# Meeting SwrAA: A Helical Binder and Its Contacts, One Replacement at a Time

Picture a lysine near the start of a helix, its positive charge within reach of anything that docks there. That lysine belongs to SwrAA, a swarming motility protein from Bacillus, and the sequence below may be one domain of it. Our binder was a small helical protein of 90 residues. Everything I describe, structures and effects alike, was calculated from modelled interfaces; nothing was tested at the bench.

The target, SwrAA: MSKRASALRKERFEDLFHQFKAVDQESNLSNTKIFIGIQQFCLYIANYTSIKEISSIDEQTVEEFFSYLIKEQKRLGVNLTDIKRTILAIQDFTNISSMNYLFDFSLNNTSLWTNLQSSSRF

The starting binder: SEEEEELEEEEEEEEKEEILELIKRLMRQYKSNKKVVKILQKLLKEAKSIGSLKEINKLVKDVFEKNREEFFEAMMAAPEEEEEEEEEEQ

Predicted structure:
Amino acid sequence: MSKRASALRKERFEDLFHQFKAVDQESNLSNTKIFIGIQQFCLYIANYTSIKEISSIDEQTVEEFFSYLIKEQKRLGVNLTDIKRTILAIQDFTNISSMNYLFDFSLNNTSLWTNLQSSSRF
Amino acid sequence: SEEEEELEEEEEEEEKEEILELIKRLMRQYKSNKKVVKILQKLLKEAKSIGSLKEINKLVKDVFEKNREEFFEAMMAAPEEEEEEEEEEQ
């Protein structure tokens, strides 16, 4: 990985996270768990997309990020509750419509539903 | 009511414990980055001594903002940390 490519990703990450801070009128980023989740999202965007602005984030982007978090749960150190919290926070920041269909769409993914129900024991 | 006050206090203690666990998980996630692990170890120790959820949230945010470069570099390096050779790719 070249220093130039790393510097560009860093710039995209910082710029996007700044945009989230600029629209955070309800101080959601004062909650540690939301703060960390949004940083993970900004890193995902900087690493895997060409998106540069919050206004360009659409439902497909969020669906792909959700799938990425599920797949990379262990490596990223996130649990299912963290994932849901982060997705809902992104919805609040981006004015994307309700993401309930995302979790209903995940009914075809039986392992996700089983894991969500199991984690309530914690 | 008094029951509502006790429930709120219990919820804050649960939230504090969740934040402490999150910090511990981040230490494992970034275990190959000694500088970030030391930052997180200090953060964990300081957060354990604070009873106020608002103060813990502020502490964590301040530490992440103060050390943004270090955390960014750790996050950039992490995507490929799985043990290399196993994989079906090979």
């Amino acid at each position: 990985m070249s220093k130039r490519a790393s510097a560009l990703r860093k710039e995209r990450f910082e710029d996007l996270f700044h945009q989230f801070k600029a629209v955070d009128q309800e101080s959601n980023l004062s909650n540690t768990k939301i703060f960390i989740g949004i940083q993970q999202f900004c890193l995902y965007i900087a690493n895997y997309t060409s998106i540069k602005e919050i206004s360009s984030i659409d439902e497909q982007t969020v669906e792909e990020f959700f799938s990425y978090l599920i797949k990379e749960q262990k490596r990223l150190g996130v649990n299912l509750t963290d994932i849901k919290r982060t997705i809902l926070a992104i919805q609040d920041f981006t004015n994307i419509s309700s993401m309930n269909y995302l979790f209903d769409f995940s009914l075809n993914n039986t392992s996700l539903w089983t894991n969500l129900q199991s984690s309530s024991r914690f | 009511s008094e029951e509502e006050e006790e429930l709120e206090e219990e919820e804050e203690e649960e939230e504090k414990e969740e934040i402490l666990e999150l910090i511990k998980r981040l230490m494992r996630q970034y275990k190959s980055n000694k500088k970030v692990v030391k930052i997180l170890q200090k953060l964990l120790k300081e957060a354990k001594s604070i009873g106020s959820l608002k103060e813990i949230n502020k502490l964590v945010k301040d530490v992440f903002e103060k050390n943004r470069e270090e955390f960014f570099e750790a996050m950039m390096a992490a995507p490929e940390e799985e043990e290399e050779e196993e994989e079906e790719e090979q």

The lysine is target Lys33. In the starting model, helices 1 and 3 of the binder lay across the target. Helix 1 ran from Lys33 towards a loop at Gly77, and helix 3 from Thr32 past Phe35 to Phe13 and Leu43. Each mutant below carried one replacement and was compared with the current lead, the best design up to that moment.

## Around Lys33 and Thr32

We began on helix 1 with Glu15Tyr. Binder Glu15 formed a salt bridge with target Lys33, rested against it, and hydrogen-bonded to target Asn31. The mutant was predicted to be deleterious, and the lead stayed as it was. The model gave no reliable placement of the binder, so there were no new contacts to read. Losing the negative charge that faced Lys33 may have contributed.

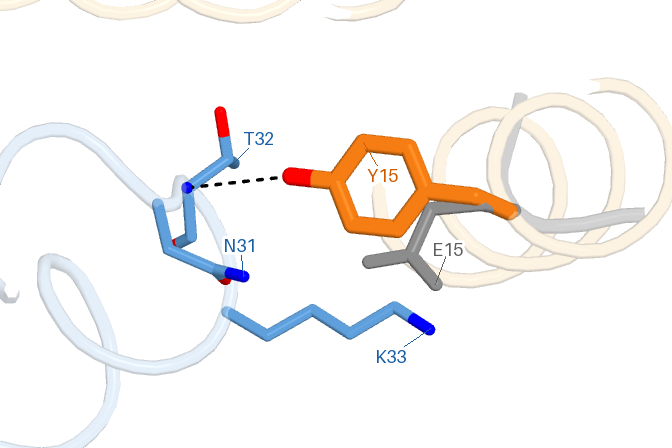
Close-up of Glu15Tyr, with the old side chain in gray, the new one in orange, and target residues Asn31, Thr32 and Lys33 in blue. Only one of the repeated predictions is pictured each time, with dashes for its possible hydrogen bonds; the text follows the consensus of the predictions, so the two can differ.

Next came helix 3, and Asn57Leu. Binder Asn57 hydrogen-bonded to target Thr32, including its backbone, and touched target Ser30. This replacement was predicted to be strongly deleterious and was dropped. Again the docking was too uncertain to compare contacts. The likely problem was polarity: leucine's side chain cannot form hydrogen bonds.

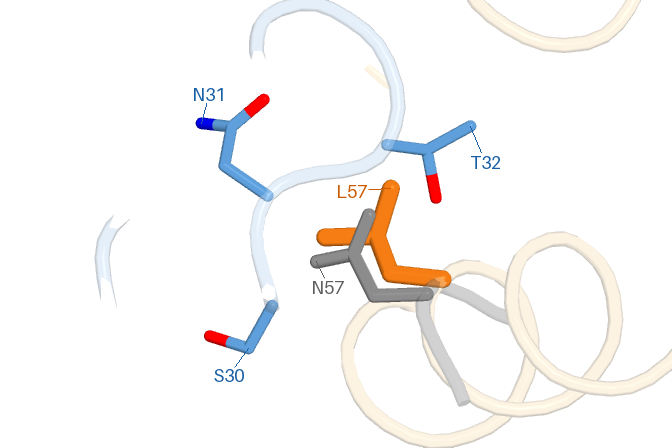
Close-up of Asn57Leu, with target residues Ser30, Asn31 and Thr32.

## Along helix 3, from Phe13 to Phe35

Further along helix 3, binder Phe72 sat against target Arg9, Lys10 and Phe13. The replacement was Phe72Glu. It came out behind in the prediction, so phenylalanine stayed. No trustworthy pose emerged for the mutant. Glutamate might have been expected to suit Arg9 and Lys10, but it gave up the aromatic surface that had met Phe13, which is probably what hurt.

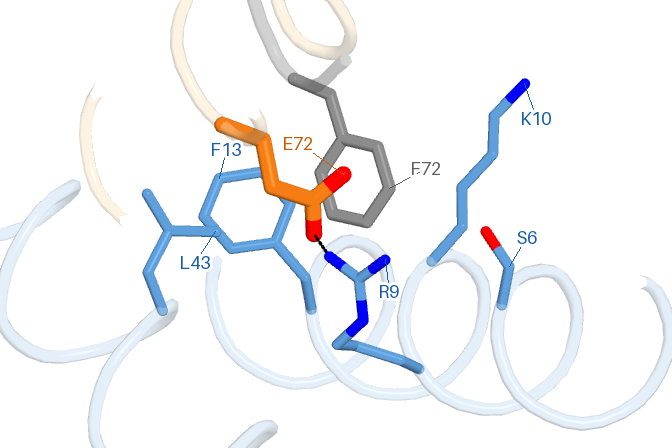
Close-up of Phe72Glu, with target residues Ser6, Arg9, Lys10, Phe13 and Leu43.

The following mutant was Lys61Ile. Binder Lys61 lay against target Phe35. The replacement was predicted to be strongly beneficial, and it became the current lead. Ile61 touched target Ser30, Thr32 and Phe35, and binder Glu65 now reached Phe35 as well. Elsewhere, the salt bridge from Glu15 to Lys33 disappeared, as did Arg25's packing against Gly77. A plausible reason for the gain is that an uncharged, greasy side chain suits an aromatic neighbour better than a charged one.

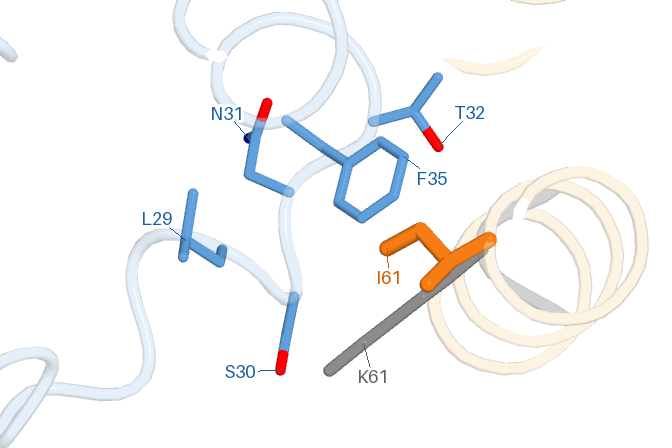
Close-up of Lys61Ile, with target residues Leu29, Ser30, Asn31, Thr32 and Phe35.

## Helix 1 over Lys33 and Thr32

Back on helix 1, we looked at Glu18Met. Binder Glu18 held a salt bridge with target Lys33. The mutant was predicted to be damaging, and we kept the glutamate. Met18 still lay against Lys33, but contact alone seems to have been a poor substitute for opposite charge.

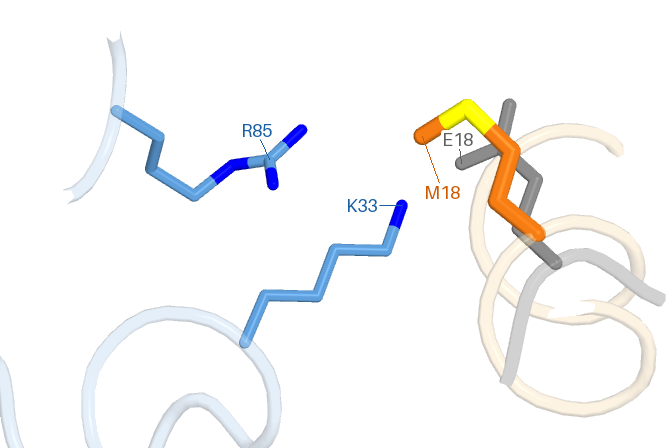
Close-up of Glu18Met, with target residues Lys33 and Arg85.

One position along, binder Ile19 rested on target Thr32, and the replacement was Ile19His. The mutant came out behind in the prediction and was set aside. His19 still met Thr32, binder Gln29 gained a hydrogen bond to the backbone of target Leu76, and Asn57 touched Ser30. These gains did not rescue it. Perhaps the more polar histidine was a weaker partner there than isoleucine, without bringing a negative charge for nearby Lys33.

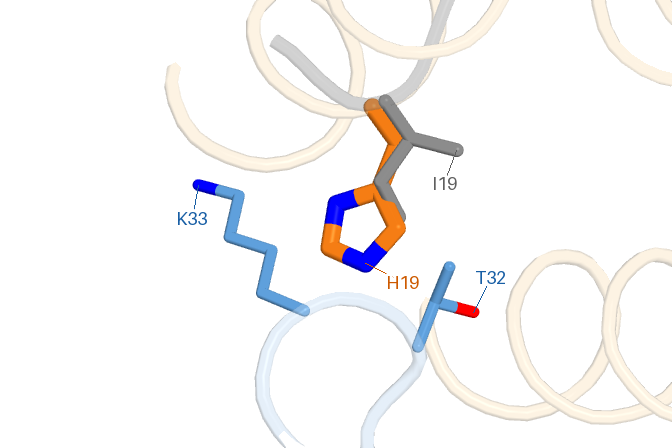
Close-up of Ile19His, with target residues Thr32 and Lys33.

## The acidic tail

The binder ended in a run of glutamates, and Glu82Asn altered one of them. Binder Glu82 had no lasting contact with the target. The replacement was predicted to be neutral, so the lead did not change. Asn82 made no lasting contact either, which fits the absence of an effect.

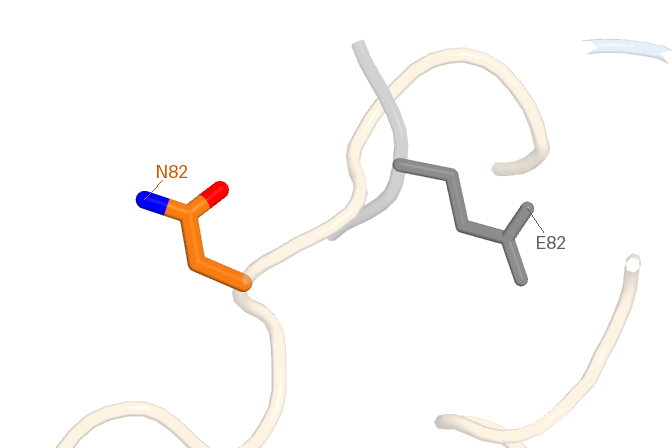
Close-up of Glu82Asn, with the old binder laid onto the new pose; no target residue is close enough to be drawn.

Glu86Gln tested the same tail a little further on, where binder Glu86 was also clear of the target. This one was tolerated in the prediction, with no real change, and was not carried forward. Gln86 stayed clear too. Binder Gln29 did pick up the hydrogen bond to Leu76's backbone that we had seen in the histidine mutant. It came with a loss there and with no change here, so that bond on its own was a poor guide.

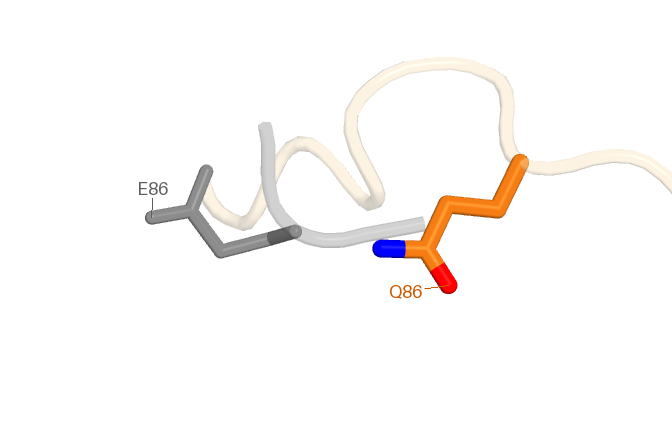
Close-up of Glu86Gln, with the old binder laid onto the new pose; no target residue is close enough to be drawn.

## Thr32 from both helices

On helix 3, binder Val60 rested against target Thr32. The mutant was Val60Leu. It was predicted to be deleterious, and valine stayed. Leu60 kept the same recorded partner, so the contacts do not explain the loss. Leucine's slightly larger size may have fitted less well, but that is only a guess.

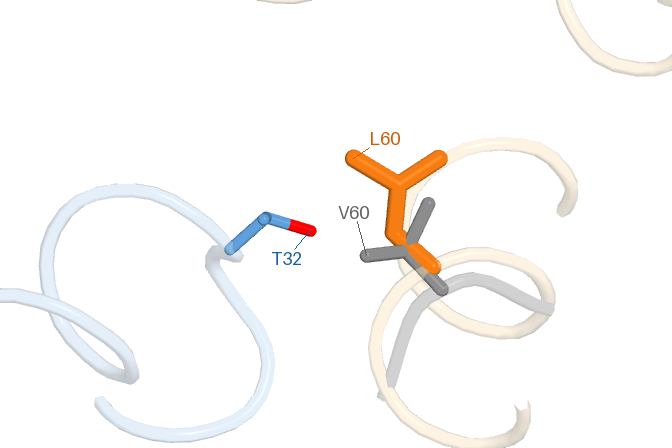
Close-up of Val60Leu, with target residue Thr32.

We then returned to position 19 with Ile19Asp, again replacing the isoleucine that met target Thr32. The outcome was neutral in the prediction, and the lead kept its isoleucine. Asp19 gave up the Thr32 contact and formed a salt bridge with target Lys33. That new charge pairing probably offset the lost packing, a compensation the histidine mutant had not shown.

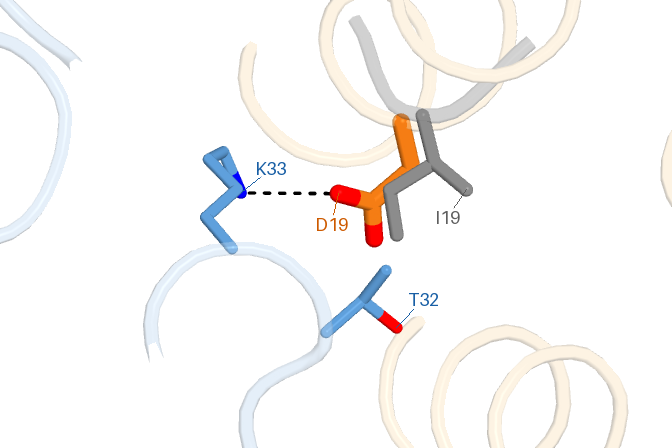
Close-up of Ile19Asp, with target residues Thr32 and Lys33.

## The Leu43 and Tyr48 surface

Near the end of helix 3, the replacement was Pro79Met. Binder Pro79 had no lasting contact with the target. The mutant was predicted to be advantageous and became the current lead. Met79 settled against target Leu43, Asn47 and Tyr48, and binder Met76 gained target Met1 while losing Arg9. Binder Glu82 also came close to target Glu72, an unhelpful pairing of like charges. A long, greasy side chain covering a surface that proline had left untouched is the likely benefit.

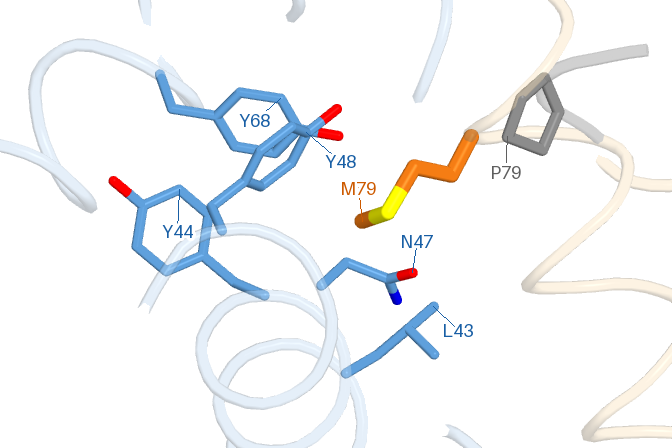
Close-up of Pro79Met, with target residues Leu43, Tyr44, Asn47, Tyr48 and Tyr68.

## From the Gly77 loop to Leu43

On helix 1, binder Gln29 lay against target Leu76, and the mutant was Gln29Ser. It came out ahead in the prediction, and serine was carried forward in a new current lead. Ser29 kept the Leu76 contact and added a hydrogen bond to the backbone of target Arg75. Met79 shifted as well, gaining Tyr44 while losing Asn47 and Tyr48. The smaller polar side chain may simply have suited this spot better, though the rearrangement nearby clouds the explanation.

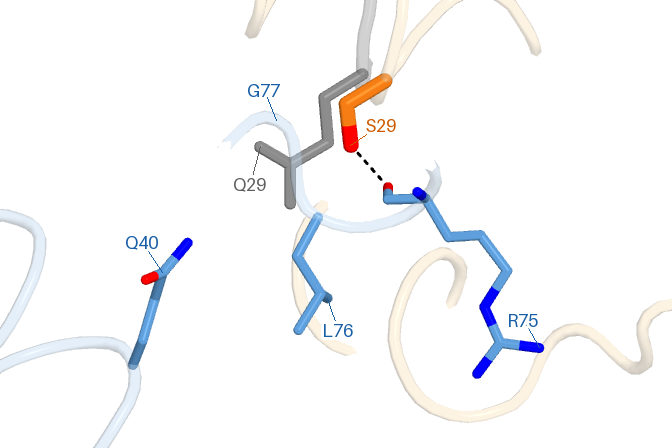
Close-up of Gln29Ser, with target residues Gln40, Arg75, Leu76 and Gly77.

Met75Leu took us back to helix 3, where binder Met75 touched target Phe13, Gln39 and Leu43. The replacement was predicted to be neutral, and methionine stayed. Leu75 held on to Leu43 and met Gln40, but lost Phe13 and Gln39. Both side chains are hydrophobic, which may be why the exchange cost so little.

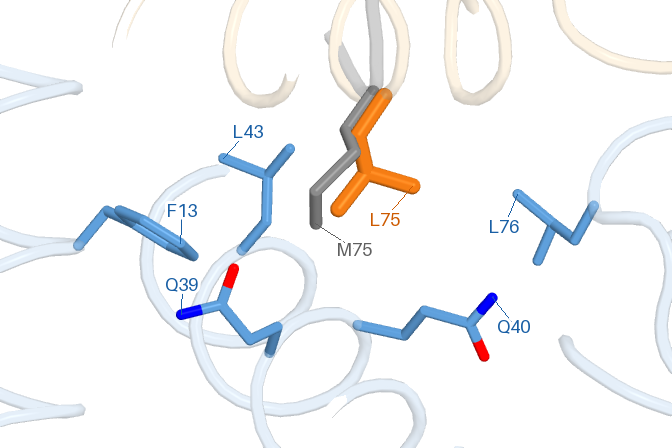
Close-up of Met75Leu, with target residues Phe13, Gln39, Gln40, Leu43 and Leu76.

Then came Arg25Trp on helix 1. Binder Arg25 formed a salt bridge with target Asp82, hydrogen-bonded to the backbone of Gly77 and lay against that glycine. The mutant was predicted to be damaging, and arginine was kept. Trp25 spread over target Leu76, Gly77 and Val78 and hydrogen-bonded to Leu76's backbone. More surface contact apparently did not make up for the lost positive charge opposite Asp82.

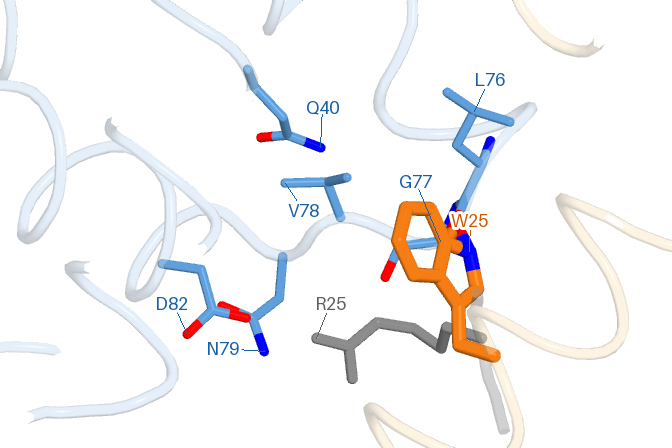
Close-up of Arg25Trp, with target residues Gln40, Leu76, Gly77, Val78, Asn79 and Asp82.

## Thr32, Lys10 and the Gly77 loop

Position 57 came up again with Asn57Asp. In the lead, binder Asn57 hydrogen-bonded to target Thr32, backbone included. The mutant was tolerated in the prediction, scarcely different from the lead, which was retained. Asp57 kept those hydrogen bonds and also touched Ser30 and Asn31. Retaining a polar side chain that can bond to Thr32 probably explains why aspartate passed where leucine had not.

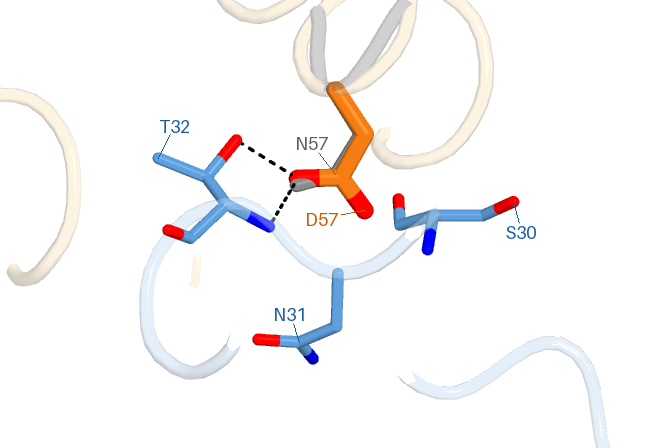
Close-up of Asn57Asp, with target residues Ser30, Asn31 and Thr32.

Glu69Lys reversed a charge on helix 3. Binder Glu69 formed a salt bridge with target Lys10 and rested against it. The effect was predicted to be neutral, and the lead kept glutamate. Lys69 still lay against Lys10, but the salt bridge was gone and two positive charges now faced each other. One would expect a cost, and the contacts do not explain why none appeared.

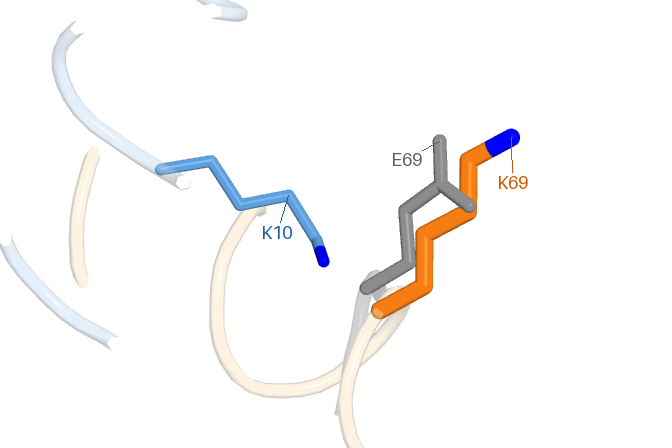
Close-up of Glu69Lys, with target residue Lys10.

Arg25Tyr revisited the arginine that paired with target Asp82 and bonded to Gly77's backbone. The mutant came out behind in the prediction, and the lead was unchanged. Tyr25 met target Leu76 and Val78 but lost the salt bridge and the Gly77 contacts. As with tryptophan, an aromatic side chain seems not to have replaced the positive charge.

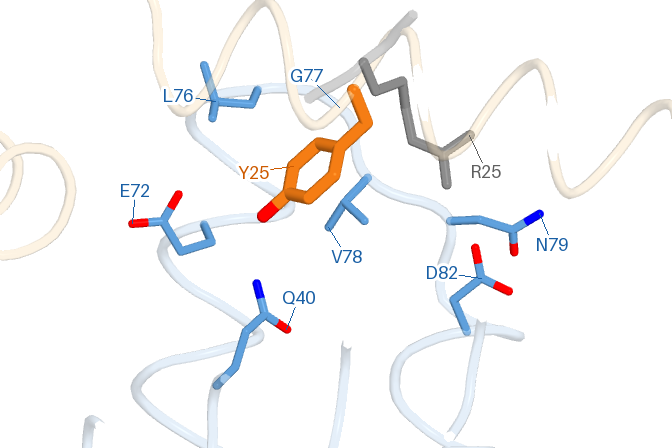
Close-up of Arg25Tyr, with target residues Gln40, Glu72, Leu76, Gly77, Val78, Asn79 and Asp82.

## The design that remained

The overall best carried Lys61Ile, Pro79Met and Gln29Ser. It was predicted to be far better than the starting design, with a confidently modelled interface.

The final binder: SEEEEELEEEEEEEEKEEILELIKRLMRSYKSNKKVVKILQKLLKEAKSIGSLKEINKLVIDVFEKNREEFFEAMMAAMEEEEEEEEEEQ

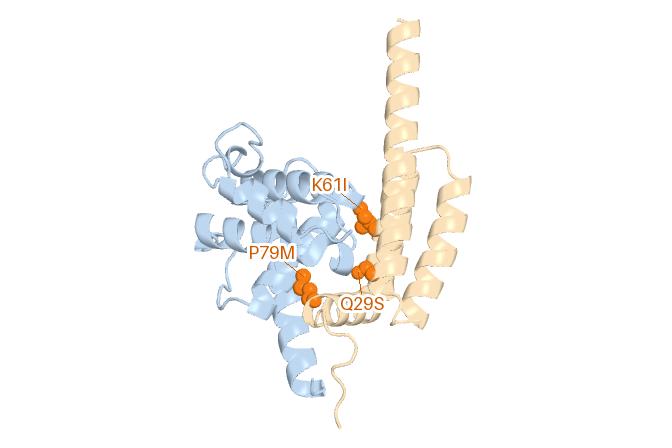
The whole final complex, with the target in pale blue, the binder in pale orange, and the side chains that differ from the start as orange spheres.

## What this target wants from a binder

The predictions favor a binder that matches the target's charges at its edges and offers hydrophobic side chains between them. On helix 1, they favor glutamate at 18 for Lys33 and arginine at 25 for Asp82; neither methionine nor the aromatics stood in well. At 19, isoleucine or aspartate served, but histidine did not. Serine was preferred to glutamine at 29.

On helix 3, position 57 needs a side chain that can hydrogen-bond to Thr32, as asparagine and aspartate do. Isoleucine at 61 suits Phe35, valine at 60 was favored over leucine, and phenylalanine at 72 should not give way to an acid. Position 75 accepted methionine or leucine, and methionine at 79 covers the surface around Leu43.

Some lessons are looser. Glutamate beat tyrosine at 15, yet its contacts were absent from the final model. Position 69 tolerated either charge, and the two tail positions tested hardly mattered. Avoid trading a matched charge for mere bulk, or a buried greasy contact for a charge, unless a new partner is waiting.